# A nanobody against a CENP-V/GFA domain-containing protein: side chains at the interface

## The target and its site

The target is a CENP-V/GFA domain-containing protein from Gammaproteobacteria, and the chain used here may be one domain of it. The binder is a nanobody, a single antibody domain that meets its target mainly through three loops, CDR1, CDR2 and CDR3. Structures and outcomes alike are computed, and no experiment has yet tested any of them.

Target sequence: MKIHASCSCTKVQFESEIEPVIQLCCHCLDCQDALQADYAEIAFFKISSAKWSGATESKNYVADSGSRTRREQCAECSTVMFDRSEGFPKLIGVMMAQIKPPFSSEPACHVYIKDKQAKVLIPDGIKTYEKGIS

Starting nanobody: QVQLVESGGGLVQSGDSLRLSCTASGRTIEFFNMGWYRQAPGKRRELVADIFVGGGTYYADSVKGRFTISRDNTKDTVYLQMNSLKPEDTAVYYCNAEPLTSTDEYWGKGTQVTVSS

The two are predicted to dock like this:
């Protein structure tokens, strides 16, 4: 079954024929600022099995690890949709809040917990990383 | 720098089961997407099954319901349980590893599976 995501105004669309390679929660300050949230929940899909369309605006940032990331939001409604990171060169990150049901949020890990807000509790048994995976 | 060694192939009869193993050395497989491919004589290599870092799987239509891929990261090993084997499953089976954080690809030398009618 295909996985589908869209921005709020539906002009940006995403599809994947294959499950995400990894789902994670990113606590970096750039994610907190971009989403106005405690952390971002992101599902990373193989680019080779995915398609997306619609006009986006991009912002580039460099993570503490040195990896460059291109964050894309809908050009019309400004919904943050995608992250393209040098750290995951074959993958496209999709904001899990924009993925249409049915879809199970099953994060494998939390990354950049060096920036985690103290009030956020991470369940026992989930791997955590001070910065990115490596 | 990653070596993949497949094992468990052989000659079996239609309807039998086999379990293939692929053991990695050089690096742990925790952050690799792992997969099995196969190539029959005169045909292109085709994907059989993938198992991703996060635990998700993908199966070719021709093997769904019969084959199961799994991994044991503590042993750096990926498995392919092949049930209800058919002569059409005859092929050399190759293990594939792709790191999450690079574009590298690693391949084993393959193990022969032959299914007689």
């Amino acid at each position: 079954m295909k996985i589908h995501a869209s921005c709020s105004c539906t002009k940006v669309q995403f599809e994947s024929e294959i499950e995400p390679v990894i789902q994670l929660c990113c606590h970096c300050l750039d994610c907190q600022d971009a989403l106005q949230a405690d952390y971002a929940e992101i599902a990373f899909f193989k680019i080779s099995s995915a398609k997306w369309s619609g006009a986006t605006e991009s912002k580039n940032y460099v993570a503490d690890s040195g990896s460059r990331t291109r964050r894309e939001q809908c050009a019309e409604c400004s919904t943050v949709m995608f992250d393209r990171s040098e750290g995951f060169p074959k993958l496209i990150g999709v904001m899990m809040a924009q993925i249409k049901p049915p879809f199970s949020s099953e994060p494998a890990c939390h990354v950049y917990i060096k920036d985690k807000q103290a009030k956020v509790l991470i369940p026992d048994g989930i791997k955590t990383y001070e910065k990115g995976i490596s | 720098q990653v070596q993949l060694v497949e094992s468990g192939g052989g000659l079996v009869q239609s309807g039998d089961s086999l379990r293939l193993s692929c053991t990695a050395s050089g690096r742990t497989i925790e952050f690799f997407n792992m997969g099995w491919y196969r190539q029959a004589p005169g045909k292109r290599r085709e994907l059989v099954a993938d198992i991703f870092v996060g635990g998700g799987t993908y199966y070719a239509d021709s093997v769904k319901g019969r084959f199961t891929i799994s991994r044991d990261n503590t042993k750096d090993t990926v498995y392919l349980q092949m049930n209800s084997l058919k002569p059409e499953d005859t092929a050399v089976y190759y293990c594939n590893a792709e790191p999450l954080t690079s574009t590298d690809e690693y391949w084993g030398k393959g193990t022969q599976v032959t299914v007689s009618s």

Residues are numbered sequentially along each chain, not by an antibody scheme.

The site combines greasy surface with positive charge. Target residues Val21, Ile22 and Lys46 lie in strands, while Ile18, Phe88, Pro89, Lys90, Lys127 and Ile133 lie in loops. In the starting model, CDR1 places Phe31 against target Tyr129 and Ile133, and Glu30 forms a salt bridge with Lys127. In CDR2, Phe52 packs against Ile18 and Val21, Asp50 pairs with Lys46, and the backbone of Gly54 hydrogen-bonds to the backbone of Val21. In CDR3, Leu100 sits on Ile22 and Phe88, while Glu98 and Glu105 both form salt bridges with Lys90.

Each round substitutes one or two binder residues in the current lead, and the result is compared with that lead.

## The outer part of CDR2

The first round combines two CDR2 substitutions, Gly56Ser and Tyr58Asn. Gly56 makes only marginal contact with target Glu19, and Tyr58 packs against target Ile18. The interaction made by the Gly56Ser/Tyr58Asn variant is predicted to gain strength over the starting design, so the pair is carried forward. Ser56 now packs against Glu19, and its side chain hydrogen-bonds to the backbone of Pro20; Asn58 still rests on Ile18. The added polar contact at position 56 may help, but the two substitutions arrive together and their shares cannot be separated.

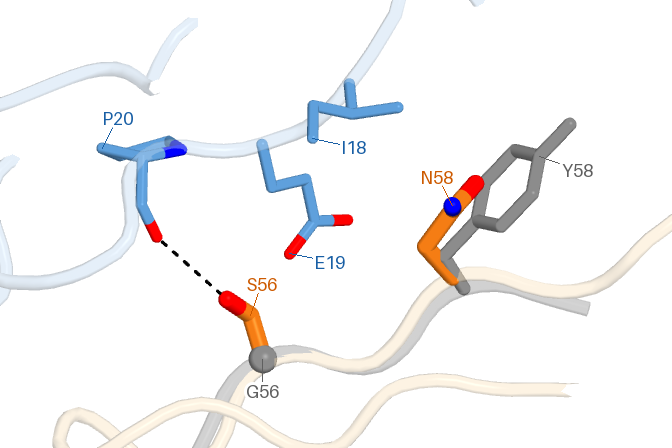
Close-up of Gly56Ser and Tyr58Asn, with the old side chains in gray, the new ones in orange and target residues Ile18, Glu19 and Pro20 in blue. Here and below, any dashes link polar atoms that lie close in one sampled model; a bond that most other predictions lack is treated as absent in the text.

## CDR3 and CDR1 over the hydrophobic surface

The next round turns to CDR3 with Leu100Tyr. Leu100 packs against target Ile22 and Phe88. With tyrosine in its place, binding to the target drops sharply, per model, and the current lead stands. Tyr100 keeps Phe88 and reaches Ile133, but it loses Ile22. Elsewhere, Phe31 exchanges Tyr129 for Ser134, and the salt bridge from Glu105 to Lys90 disappears. A likely reason is that the larger, partly polar side chain suits this greasy spot less well than leucine.

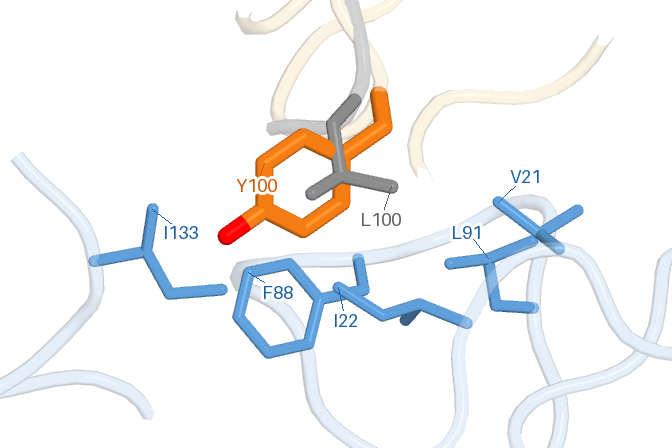
Close-up of Leu100Tyr, with target residues Val21, Ile22, Phe88, Leu91 and Ile133.

In CDR1, the substitution is Phe31Leu. Phe31 packs against target Tyr129 and Ile133. In the Phe31Leu variant, the interaction with the target is predicted to be strengthened, and leucine enters the current lead. Leu31 keeps Ile133 and gives up Tyr129, while Leu100 in CDR3 now also packs against Ile133. The smaller side chain may leave room for both leucines to share that target residue.

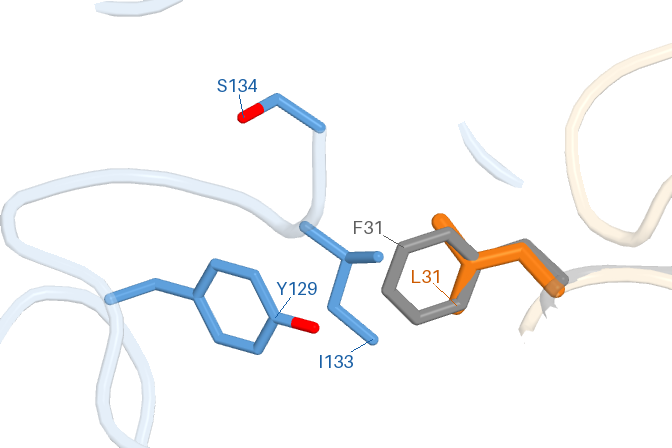
Close-up of Phe31Leu, with target residues Tyr129, Ile133 and Ser134.

## Phe52, Leu100 and their neighbours

Two substitutions come together in the following round: Phe52Gln in CDR2 and Leu100Val in CDR3. In the current lead, Phe52 packs against target Ile18, Val21 and Lys46, and Leu100 against Ile22, Phe88 and Ile133. Following Phe52Gln and Leu100Val, the complex with the target is modelled as much less stable, and the pair is dropped. The model gives no reliable placement for either new side chain, so there are no contacts to compare. Both changes reduce hydrophobic bulk, which probably costs packing, though the round cannot say which matters more.

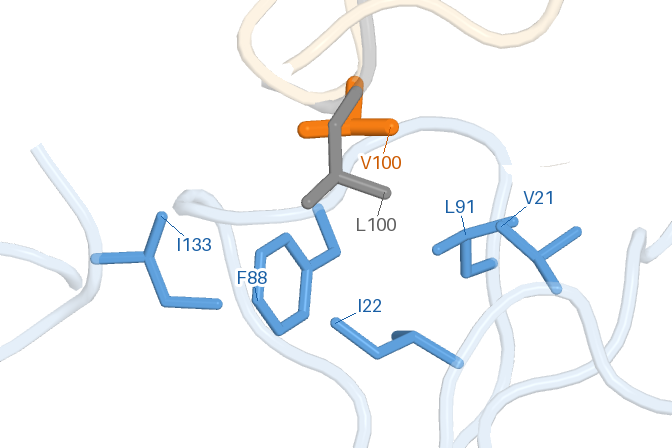
Close-up of Leu100Val, the variant laid onto the earlier design's pose, with target residues Val21, Ile22, Phe88, Leu91 and Ile133.

Position 52 is then tested alone, with Phe52Trp. The phenylalanine holds the same three target residues, Ile18, Val21 and Lys46. The interaction made by the Phe52Trp variant is predicted to lose a great deal of strength against the current lead, which is kept. No dependable pose emerges for Trp52. Tryptophan is aromatic too, so its greater size is the more likely difficulty.

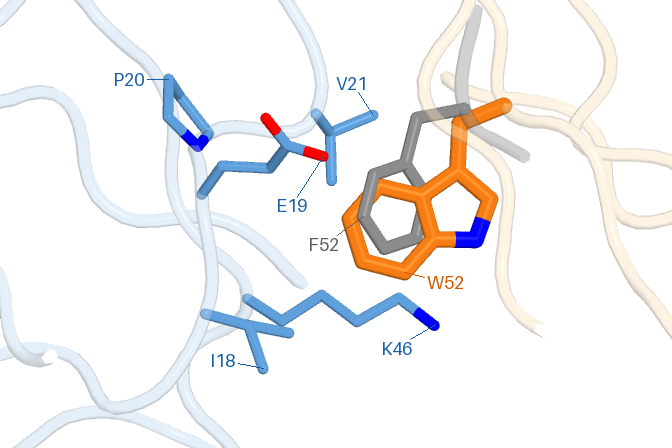
Close-up of Phe52Trp, with target residues Ile18, Glu19, Pro20, Val21 and Lys46.

Glu98Pro moves the test back to CDR3, where Glu98 forms a salt bridge with target Lys90. With proline there, predicted binding falls steeply, and Glu98 stays. The variant's contacts cannot be read with confidence. Proline has no charge to offer a lysine, so loss of the salt bridge is a reasonable explanation.

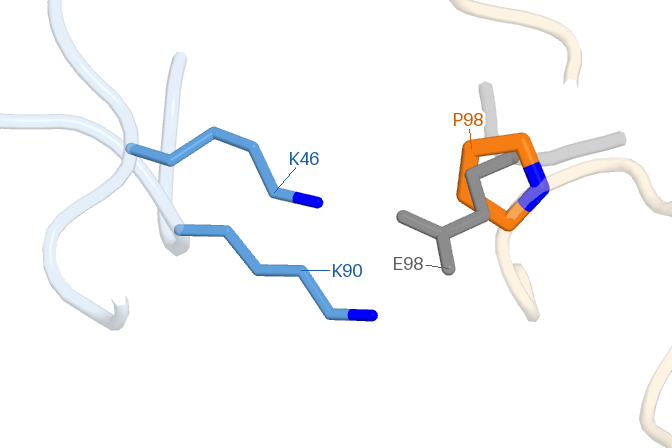
Close-up of Glu98Pro, the variant laid onto the earlier design's pose, with target residues Lys46 and Lys90.

Phe52Val returns to the CDR2 aromatic and its contacts with target Ile18, Val21 and Lys46. In the Phe52Val variant, the interaction with the target is strongly weakened, according to the model, and the substitution is not retained. Val52 touches only Val21. Asp50 gains a salt bridge with Lys46, and Ser56 exchanges its hydrogen bond to the Pro20 backbone for one to Glu19. These gains apparently do not make up for the packing that the smaller side chain gives away.

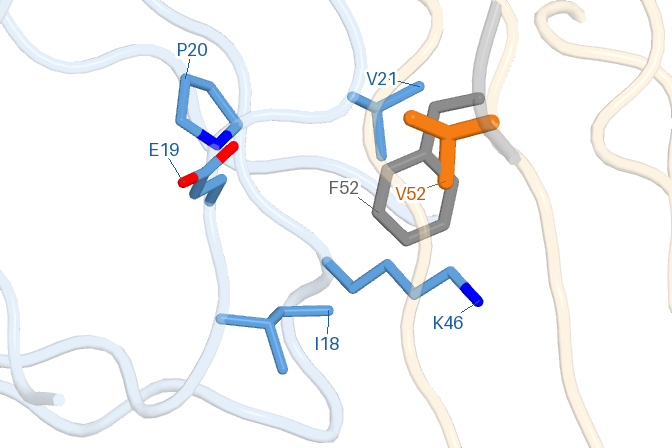
Close-up of Phe52Val, with target residues Ile18, Glu19, Pro20, Val21 and Lys46.

Thr57Asn, also in CDR2, changes a residue with no lasting contact to the target. Following Thr57Asn, the complex with the target is predicted to be less stable, and threonine is kept. Asn57 makes no lasting contact either. Around it, Phe52 gains packing on Pro20 and Glu98 gains a salt bridge with Lys46, while Ser56 loses its hydrogen bond to the Pro20 backbone. That loss may contribute, but the mixed contacts do not fully explain the result.

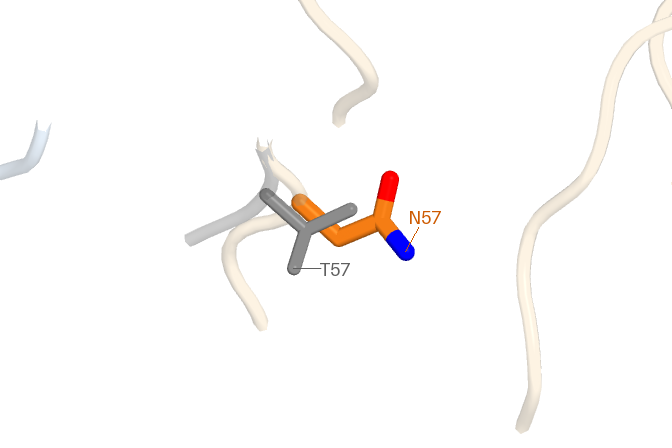
Close-up of Thr57Asn, where no target residue is close enough to be drawn.

At position 100, the next substitution is Leu100Asp. The leucine packs against target Ile22, Phe88 and Ile133. The interaction made by the Leu100Asp variant is expected to be far weaker than that of the current lead, so leucine remains. Asp100 has no trustworthy placement in the model. A negative charge is a poor match for these three hydrophobic residues, which probably accounts for the fall.

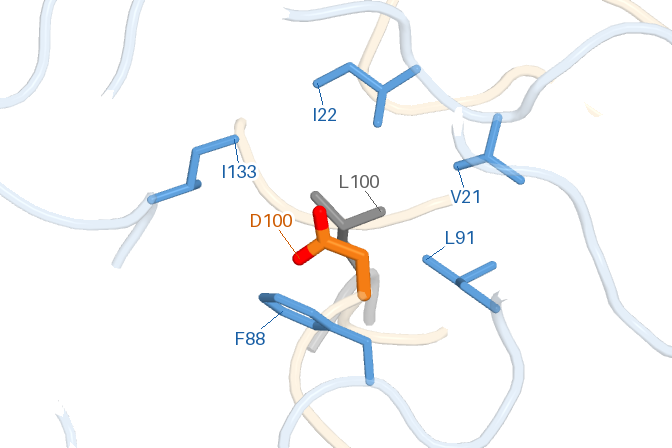
Close-up of Leu100Asp, with target residues Val21, Ile22, Phe88, Leu91 and Ile133.

Phe52Ile puts a branched aliphatic side chain where the phenylalanine covers target Ile18, Val21 and Lys46. Binding to the target drops heavily, per model, and Phe52 is retained. The pose of Ile52 is too uncertain to interpret. Isoleucine is hydrophobic but lacks the flat aromatic ring, and that difference may be what counts.

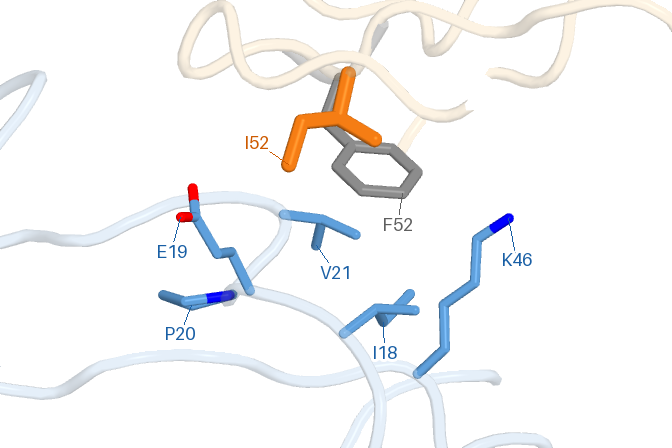
Close-up of Phe52Ile, with target residues Ile18, Glu19, Pro20, Val21 and Lys46.

## The rim and the glycine of CDR2

Ser56Gly and Asn58Ile are made together. Ser56 packs against target Glu19 and hydrogen-bonds through its side chain to the Pro20 backbone; Asn58 packs against Ile18. In the double variant, the interaction with the target is predicted to be greatly weakened, and both residues stay as they are. Gly56 hardly reaches Glu19 and has no side chain to form the hydrogen bond, while Ile58 still packs against Ile18. Loss of the polar contact may contribute, but the effect of Ile58 is not isolated.

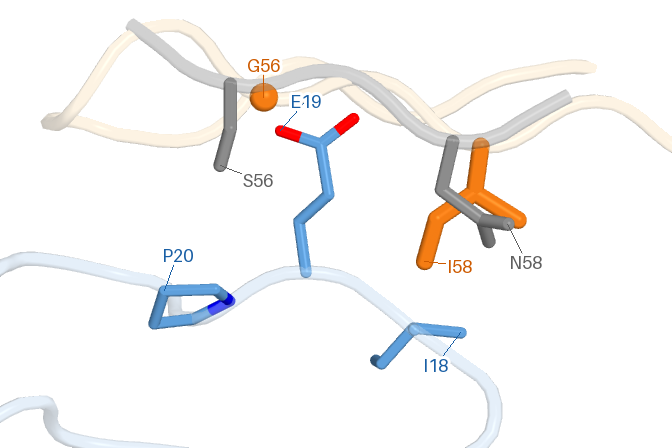
Close-up of Ser56Gly and Asn58Ile, with target residues Ile18, Glu19 and Pro20.

Gly54Leu alters the CDR2 glycine whose backbone hydrogen-bonds to the backbone of target Val21. Following Gly54Leu, the complex with the target is much less stable in the prediction, and glycine is kept. Leu54 packs against Ile22 and Ala108, but the backbone hydrogen bond is no longer seen. The bulk of leucine probably disturbs the close approach that glycine allows.

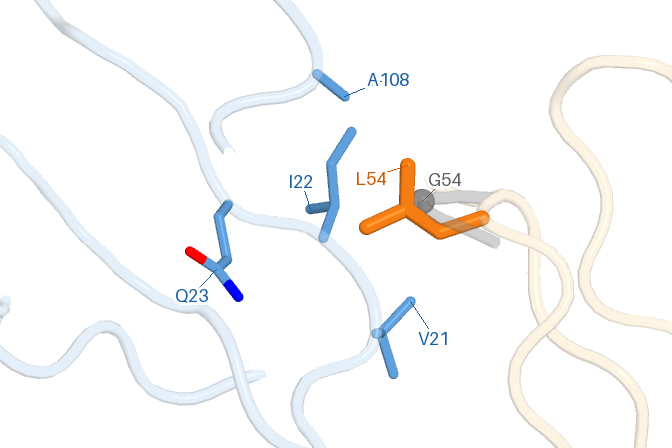
Close-up of Gly54Leu, with target residues Val21, Ile22, Gln23 and Ala108.

## The flanks of CDR3 and the tip of CDR1

Asp104Trp sits in CDR3, where Asp104 only grazes target Lys90. The interaction made by the Asp104Trp variant is predicted to lose strength against the current lead, which stands. Trp104 settles into no lasting contact. Losing a negative charge near a lysine may explain part of the drop, though the contact evidence is thin.

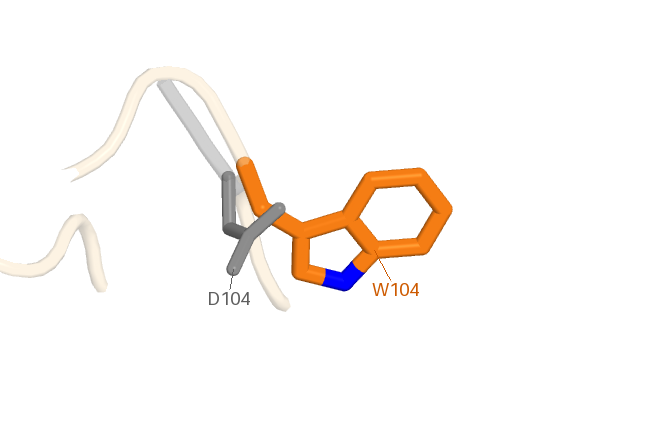
Close-up of Asp104Trp, where no target residue is close enough to be drawn.

Leu31Val in CDR1 is joined by Gly54Ser in CDR2. Leu31 packs against target Ile133, and Gly54 makes the backbone hydrogen bond to Val21. With both changes, binding to the target falls far, per model, and neither is adopted. Val31 still touches Ile133. Ser54 keeps the backbone bond and adds side-chain hydrogen bonds to the backbones of Pro20 and Val21. Asn33 gains packing on Val21, and Ser56 exchanges its bond to the Pro20 backbone for one to Glu19, but Leu100 loses Ile133. That lost hydrophobic contact may matter; even so, the contacts do not account for so large a fall, and the two substitutions cannot be told apart.

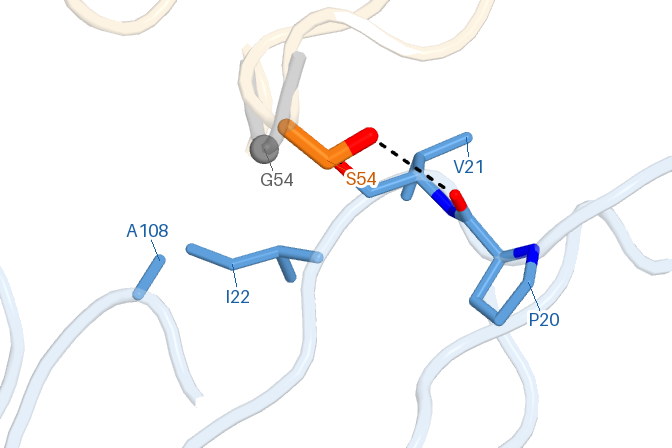
Close-up of Gly54Ser, with target residues Pro20, Val21, Ile22 and Ala108.

Leu31Lys tests a charged residue in the same CDR1 position, against target Ile133. In the Leu31Lys variant, the interaction with the target is weakened, by prediction, and leucine stays. Lys31 actually touches more: it packs against Tyr129, Ile133 and Ser134, and its side chain hydrogen-bonds to the Ser134 backbone. The contacts alone therefore do not explain the loss. One possibility is the cost of taking a positive charge out of water.

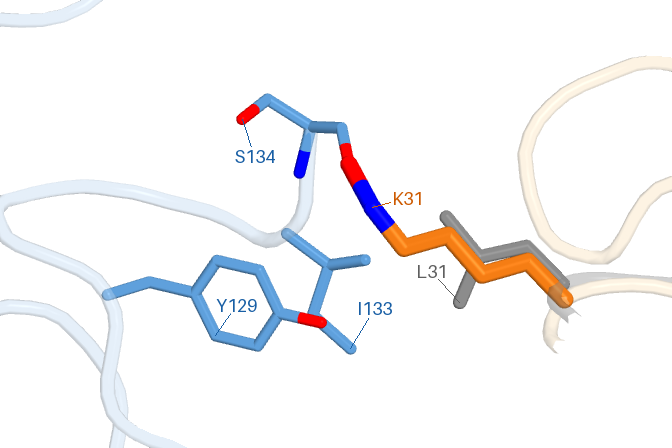
Close-up of Leu31Lys, with target residues Tyr129, Ile133 and Ser134.

Leu100Trp and Thr103Lys change CDR3 together. Leu100 packs against target Ile22, Phe88 and Ile133, and Thr103 against Pro89 and Lys90. Following the two substitutions, the complex with the target is computed to be less stable, and the current lead is unchanged. Trp100 keeps Ile22 and Ile133 and exchanges Phe88 for Leu91; Lys103 packs against Gly87 and Pro89. Val53 gains Ile22 and Glu98 gains a salt bridge with Lys46, but Phe52 loses Lys46, Ser56 loses its bond to the Pro20 backbone, and Glu105 loses its salt bridge with Lys90. Another positive charge near Lys90 may be unfavourable, but the part played by each substitution remains open.

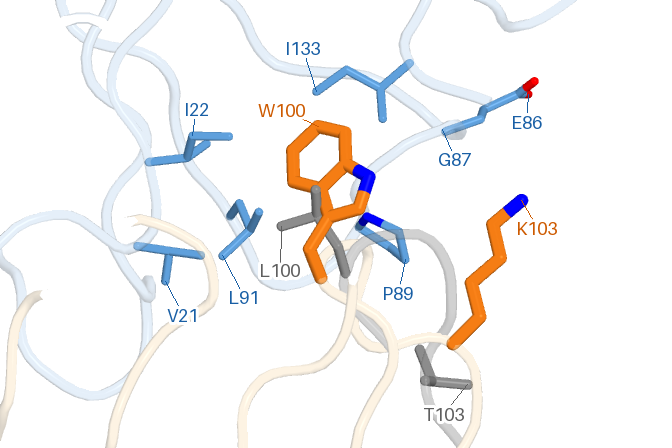
Close-up of Leu100Trp and Thr103Lys, with target residues Val21, Ile22, Glu86, Gly87, Pro89, Leu91 and Ile133.

Thr101His addresses the CDR3 residue beside Leu100. Thr101 packs against target Phe88. The interaction made by the Thr101His variant is predicted to gain strength over the current lead, and histidine is carried forward. His101 packs against Phe88 and Ile133, and its side chain hydrogen-bonds to the backbones of Gly87 and Ile133. Leu31 gains Ser134, while Leu100 gives up Ile22. Histidine can combine ring packing with polar contacts, which plausibly outweighs that loss.

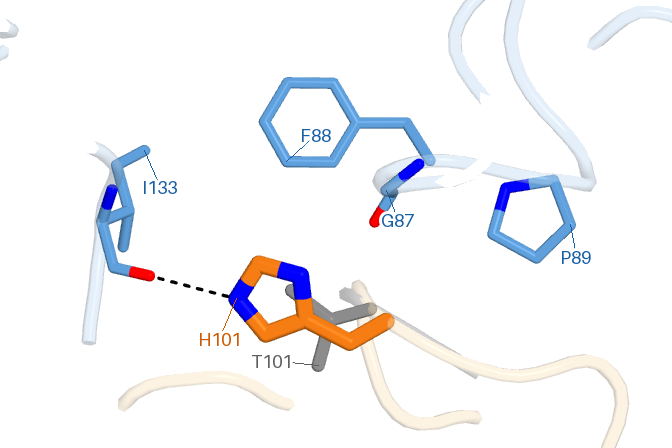
Close-up of Thr101His, with target residues Gly87, Phe88, Pro89 and Ile133.

## The resulting complex

The best design overall carries Phe31Leu, Gly56Ser, Tyr58Asn and Thr101His, and is predicted to bind far better than the starting nanobody.

Final sequence: QVQLVESGGGLVQSGDSLRLSCTASGRTIELFNMGWYRQAPGKRRELVADIFVGGSTNYADSVKGRFTISRDNTKDTVYLQMNSLKPEDTAVYYCNAEPLHSTDEYWGKGTQVTVSS

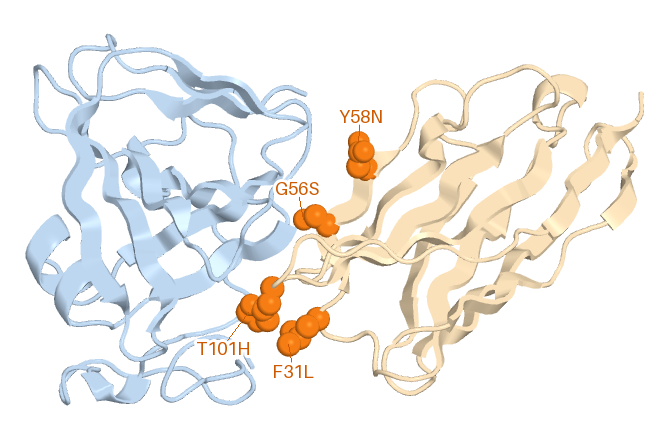
The whole final complex, with the target in pale blue, the binder in pale orange and the side chains that differ from the start as orange spheres.

## What this target wants from a binder

The predictions favor a hydrophobic core flanked by negative charge. At binder position 52, they favor phenylalanine, which covers target Ile18, Val21 and Lys46; tryptophan, valine and isoleucine each fare much worse alone, and glutamine does so alongside a second change. At position 100, leucine is preferred over tyrosine and aspartate, while valine and tryptophan were tried only in losing pairs. At position 31, leucine is favored over phenylalanine and lysine; valine remains unresolved.

Polar contacts complete the surface. Histidine at 101 is favored for joining packing on Phe88 and Ile133 to hydrogen bonds with the target backbone. Serine at 56 and asparagine at 58 are favored as a pair, without a clear division of credit. Glycine at 54 is best left alone: leucine is much worse there, and serine fails in combination with Leu31Val.

The target's lysines call for acidic partners. Replacing Glu98, which faces Lys90, with proline is strongly disfavored. Glu30 and Glu105 form salt bridges with Lys127 and Lys90 in the final model, so keeping them is sensible, although neither was varied. What the predictions advise against is charge or misfitting bulk in the hydrophobic core, loss of acidic residues near the lysines and, more tentatively, added positive charge beside them. Extra contacts alone are no guarantee, as Leu31Lys shows.